Designing a nanobody against archaeal ribosomal protein L20

The target is 50S ribosomal protein L20 from Archaea: MPSKSEPRKWARVAPGKLYGWHKDMPQAKRWTLISRAVKRDSYATIVRRLNQLRNLTKDRGTKAIAAKDMAYLKKKFKK

The starting nanobody, numbered sequentially along its chain, is: QVQLQESGGGLVQPGGSLRLSCIASGRTLDDYRMGWFRQVPGKERTFVSGIYWGVGTTYYVNSVKGRFTISRDRAKNTVYLQMNSLKPEDTAVYYCAAQDLSSLTEYWGQGTQVTVSS

All structures and binding effects here are computed estimates that only experiments could confirm.

What's the verdict on V55I, in the binder's CDR2? Neutral, with predicted binding about the same. Valine rests against L56 on a target helix, and isoleucine does likewise. The extra methyl group finds no new partner, so the starting design remains the incumbent.

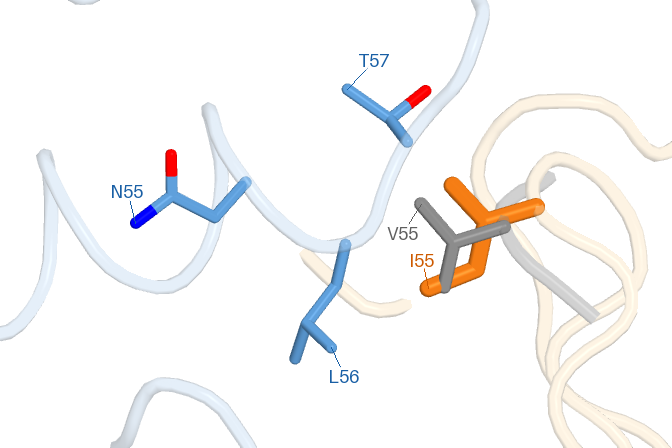
V55I beside the target's N55, L56 and T57, with the old side chain in gray, the new one in orange and target residues in blue. Throughout, dashed lines are the polar contacts of just the one model drawn; the text goes by what most predictions agree on, which may be fewer bonds.

If G35F in CDR1 were made along with D100S and L101Y in CDR3, would you expect a stronger or weaker binder? Much weaker, by prediction. In the incumbent, G35 grazes the target's W10, D100 grazes its H22, and L101 lies against its P15 and L56. The mutant cannot be placed reliably on the target. Two added aromatic rings might crowd the interface, but the three swaps cannot be judged separately, and all are dropped.

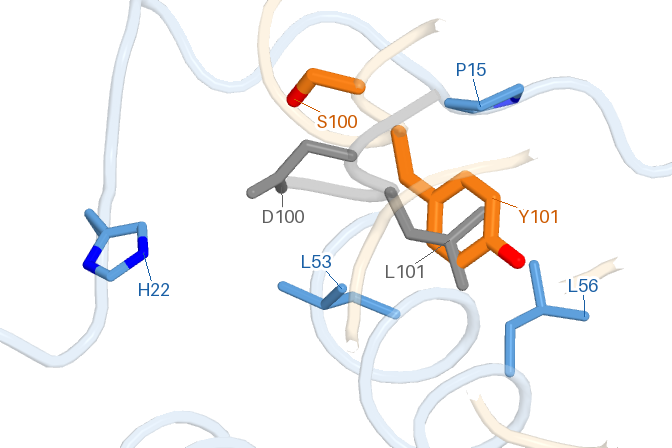
L101Y and D100S with the target's P15, H22, L53 and L56.

Is a mutant combining T57K in CDR2 with S102I and L104Q in CDR3 better, worse or a tie? Better, in the prediction. Binder position 57 has no lasting contact before or after, and position 104 only brushes the target's G16 and K17 either way. At 102, isoleucine keeps serine's contacts with the target's W21 and L53 and adds H22. A larger hydrophobic side chain plausibly suits those neighbors, though no mutant isolates its effect. All three swaps go into the new incumbent.

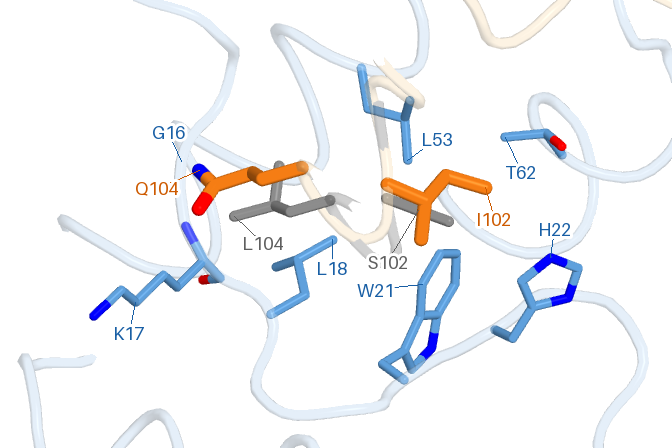
S102I and L104Q among the target's G16, K17, W21, H22 and L53.

Following R33Y in CDR1, how does the binder compare with the incumbent? It is predicted to bind far worse. Arginine lies against the target's W10 and A14 and hydrogen bonds to the backbone of its R12. With tyrosine, no trustworthy arrangement emerges. A rigid ring probably cannot copy a flexible chain that offers both a nonpolar stem and a hydrogen-bonding tip, so R33 stays.

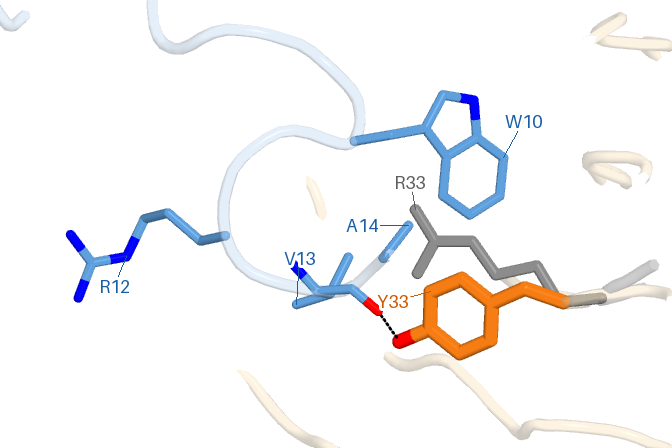
R33Y next to the target's W10, R12, V13 and A14.

What's the verdict on Q104R in CDR3? Unfavorable, with weaker predicted binding. Glutamine skims the target's loop at G16 and K17, while arginine skims E6, P15 and K17 without forming a salt bridge. A positive charge near that lysine may be unwelcome, though such faint contacts explain little. The incumbent keeps Q104.

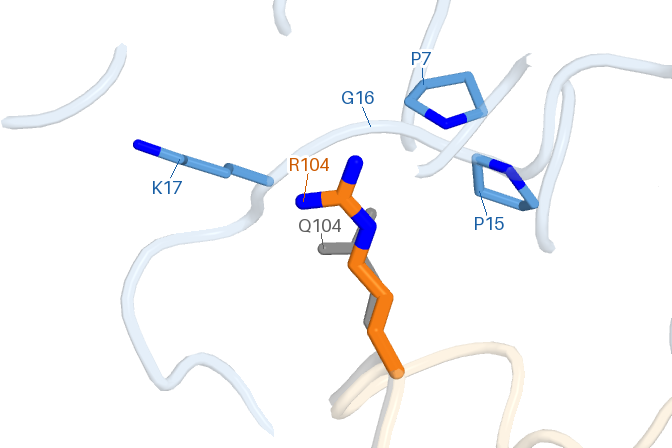
Q104R near the target's P7, P15, G16 and K17.

Would Y52N in CDR2 make a stronger or weaker binder? The prediction is much weaker. Tyrosine leans on the target's L56, whereas the asparagine mutant has no dependable placement. A short polar amide is likely a poor substitute for a broad ring against leucine, and the swap is discarded.

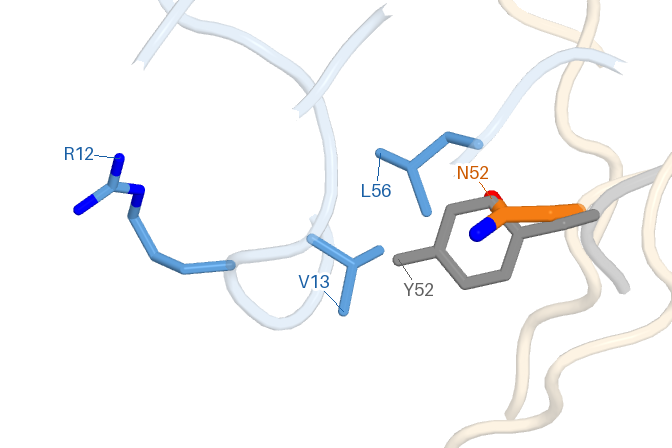
Y52N with the target's R12, V13 and L56.

How would you tag G35L in CDR1: better, worse or tie? Worse, as modeled. Glycine sits just within reach of the target's W10, but leucine makes no stable contact and the binder shifts. The binder's R33, F37 and F47 lose their contacts with the target's W10, K9 and A11, respectively. Having no side chain here seems to let the neighbors settle against the target helix, so glycine stays.

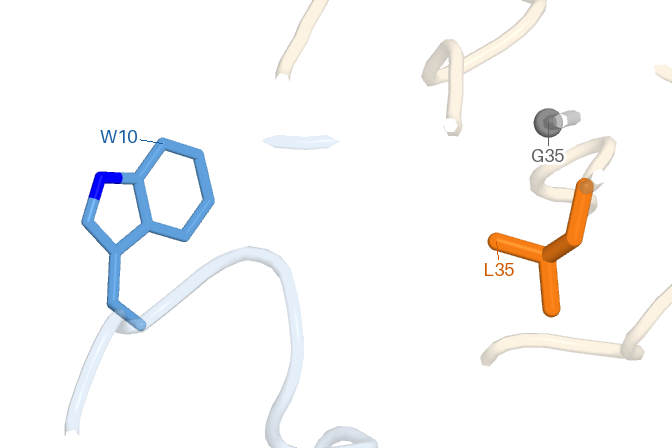
G35L and the target's W10.

After V55E and Y59W in CDR2, together with Q104H in CDR3, how does binding compare with the incumbent's? It is predicted to be far worse, despite new contacts. E55 keeps valine's contact with the target's L56 and adds a backbone-to-backbone hydrogen bond. W59 keeps tyrosine's contact with the target's R12, reaches W10 and A11, and bonds to the W10 backbone. H104 goes from glutamine's light touch to meeting the target's A14 and bonding to the P15 backbone.

Meanwhile, the target's D59 loses contact with the binder's D31 and ends up near the like-charged D30. That repulsion, or placing glutamate against a leucine, could be costly, but no single swap can be blamed. None is kept.

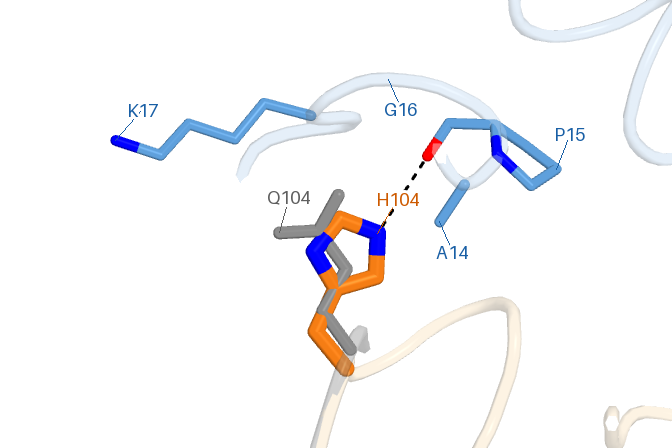
Q104H beside the target's A14, P15, G16 and K17.

What's the verdict on Y59R in CDR2? Unfavorable, as predicted binding weakens. Tyrosine lies against the target's R12, while arginine meets A11 and V13 instead. The binder's E44 picks up the target's P7, but its E106 and W108 lose a salt bridge and a contact with the target's K9. Another positive charge may sit poorly on a stretch already rich in lysine and arginine. Y59 remains.

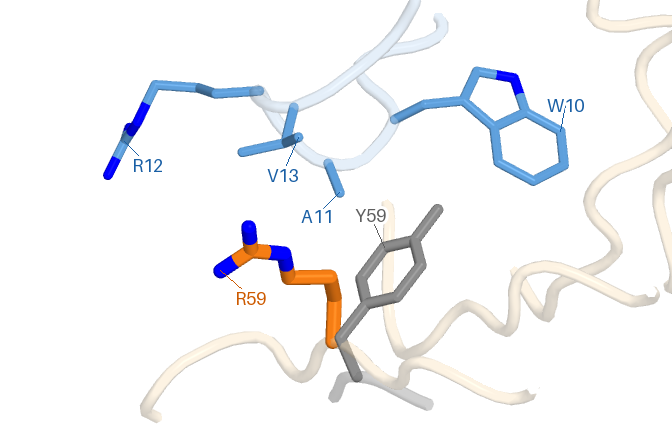
Y59R along the target's W10, A11, R12 and V13.

If D30Q were made in CDR1, would you call the result stronger or weaker? Far weaker, according to the prediction. Aspartate nestles against the target's K58 and D59, and its backbone hydrogen bonds to T57 and K58 in that loop. Glutamine keeps the T57 bond and the D59 contact but loses its hold on K58, which now has the binder's positive R74 nearby.

The binder's Y52 gains a bond to the target's V13 backbone, but D31 lets go of the target's D59, and E106 and W108 leave its K9. A short acidic side chain probably helps seat CDR1 beside the lysine, and D30 is retained.

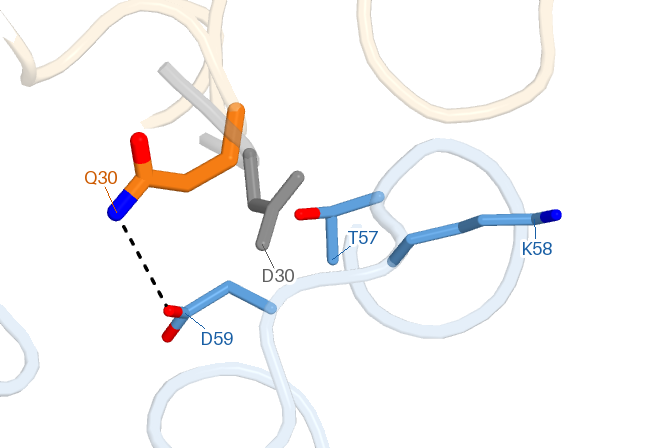
D30Q against the target's T57, K58 and D59.

Better, worse or tie for A97L, at the base of CDR3? A predicted tie. Alanine touches the target's W10, while leucine has no consistent partner and the binder repositions. The binder's F37 loses the target's K9 and W10, but its Y52 gains W10, its F47 gains P7, and its R33 moves a backbone bond from R12 to W10. Gains and losses appear to cancel, and the incumbent stands.

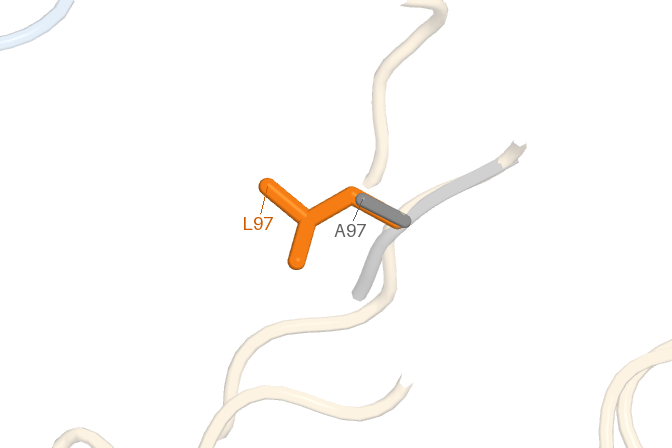
A97L, with the old binder laid onto the new pose and no target residue close enough to draw.

Following Y52F in CDR2, how does the binder compare with the incumbent? It binds better, by prediction. Phenylalanine keeps tyrosine's contact with the target's L56 and adds R12, although the binder's R33 loses the target's A14. The only chemical difference is the missing hydroxyl, which suggests that a purely nonpolar ring fits this surface more comfortably. The mutant becomes the incumbent.

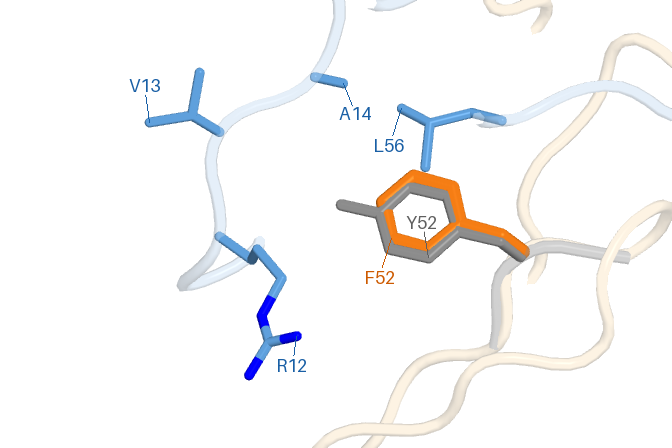
Y52F among the target's R12, V13, A14 and L56.

What's the verdict on A98L in CDR3? Neutral, with little change in predicted binding. Alanine has only a glancing contact with the target's W10, and leucine forms no persistent one. The added bulk apparently does no work at the interface, so it is not carried forward.

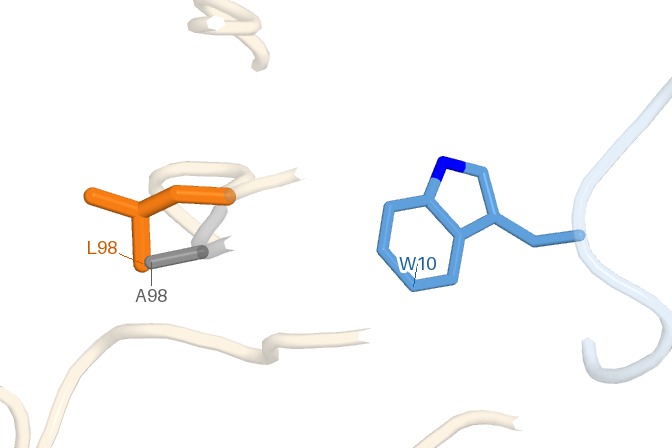
A98L and the target's W10.

Would F52Q in CDR2 give a stronger or weaker binder? A much weaker one is predicted. Phenylalanine presses against the target's R12 and L56, and with glutamine the complex can no longer be modeled with confidence. Both asparagine and the longer glutamine have now fared badly here, pointing to a need for a broad hydrophobic face. F52 stays.

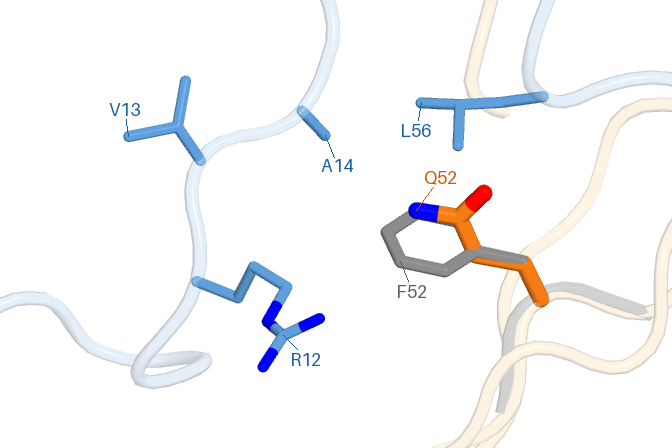
F52Q laid onto the earlier design's pose, with the target's R12, V13, A14 and L56.

Which tag fits E106T in CDR3: better, worse or tie? Better, in the model. Glutamate forms a salt bridge with the target's K9 and a hydrogen bond to its W10, and threonine gives up both without a steady contact of its own. The binder's R33 moves its backbone bond from the target's R12 to W10 and regains A14. Its F47 trades the target's A11 for K9, which F37 releases.

These contacts don't clearly explain the gain, though dropping the salt bridge may let the helix settle more favorably. This mutant is the new incumbent.

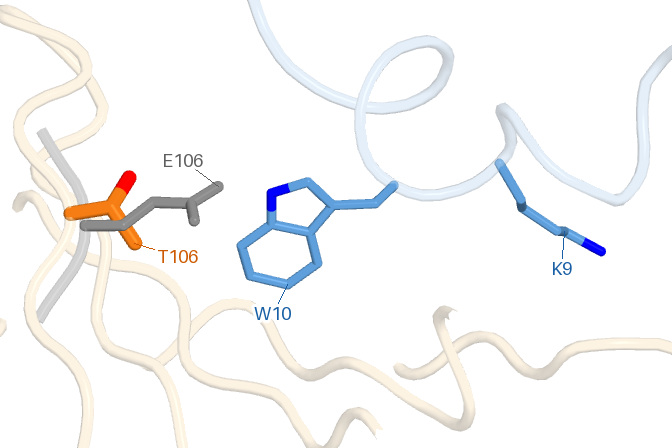
E106T near the target's K9 and W10.

With R33V in CDR1, how does the binder compare with the incumbent? Its predicted binding is far worse. Arginine touches the target's W10 and A14 and bonds to the W10 backbone, while valine keeps only the nonpolar contact with W10. The binder shifts, and its Y59 loses the target's K9 and W10 while its Y60 loses a backbone bond to K9. New contacts from the binder's Q99 to W10 and L101 to P15 do not compensate. Like tyrosine, valine seems unable to supply arginine's flexible reach and hydrogen bonding, so R33 is kept.

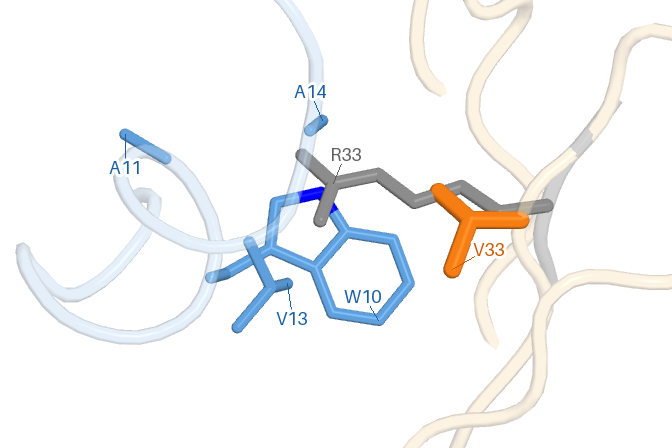
R33V with the target's W10, A11, V13 and A14.

What's the verdict on Q104A in CDR3? Unfavorable, with binding expected to weaken. In the current incumbent, glutamine hydrogen bonds to the target's P15 backbone and lies against K17. Alanine merely touches P15, and the binder's F52, Y60 and V61 lose their links to the target's A14, K9 and E6, respectively. Given the arginine result too, this loop seems to prefer an uncharged side chain that can reach its backbone. The swap is dropped.

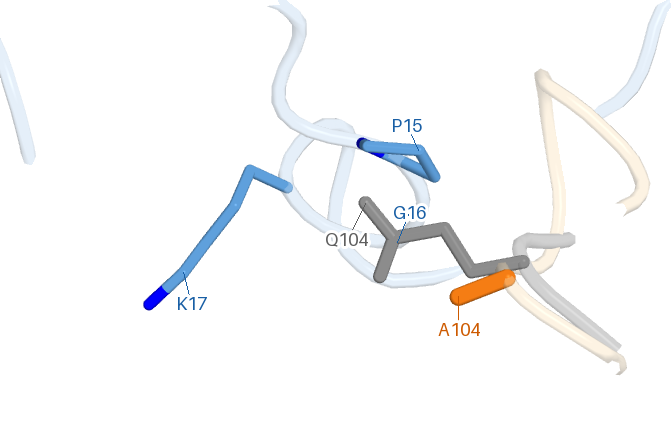
Q104A beside the target's P15, G16 and K17.

The best design overall carries Y52F, T57K, S102I, L104Q and E106T. It is predicted to bind far better than the starting nanobody, with a confidently modeled interface.

Its sequence is: QVQLQESGGGLVQPGGSLRLSCIASGRTLDDYRMGWFRQVPGKERTFVSGIFWGVGKTYYVNSVKGRFTISRDRAKNTVYLQMNSLKPEDTAVYYCAAQDLISQTTYWGQGTQVTVSS

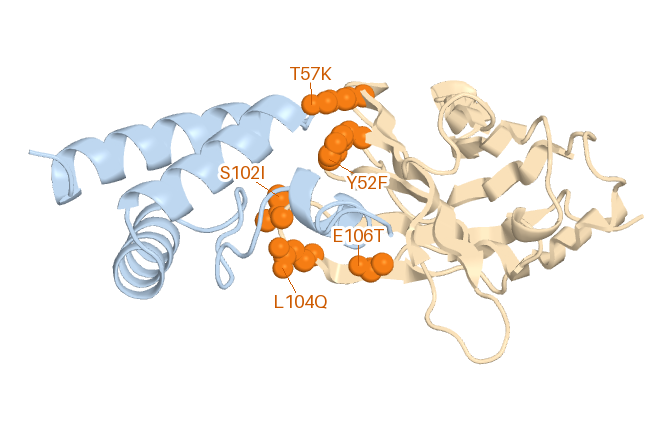
The final complex, with the target in pale blue, the binder in pale orange and the side chains that differ from the start as orange spheres.

So what does this target want? The predictions favor a binder that surrounds its W10, here using R33, F37, F47, Y59 and Q99, with glycine leaving room at binder position 35. Position 33 does best as arginine, which both lines the helix and bonds to its backbone. The target's L56 calls for hydrophobic partners: phenylalanine at binder position 52, which also covers the target's V13 and A14, and valine or isoleucine at 55, with L101 alongside. The binder's I102 meets the target's W21, H22 and L53, although its benefit is never tested alone.

Along the target's loops, the predictions favor polar partners. The binder's D30 holds the stretch from T57 to D59, its D31 forms a salt bridge with the target's K23, and its Q104 bonds to the target's P15 backbone. At binder position 106, threonine is preferred even at the cost of a salt bridge.

The swaps to avoid, on these predictions, are tyrosine or valine at binder position 33, polar amides at 52, bulk at 35, glutamine at 30, arginine at 59 or 104, and alanine at 104. Enlarging the alanines at 97 or 98 to leucine brings no predicted gain.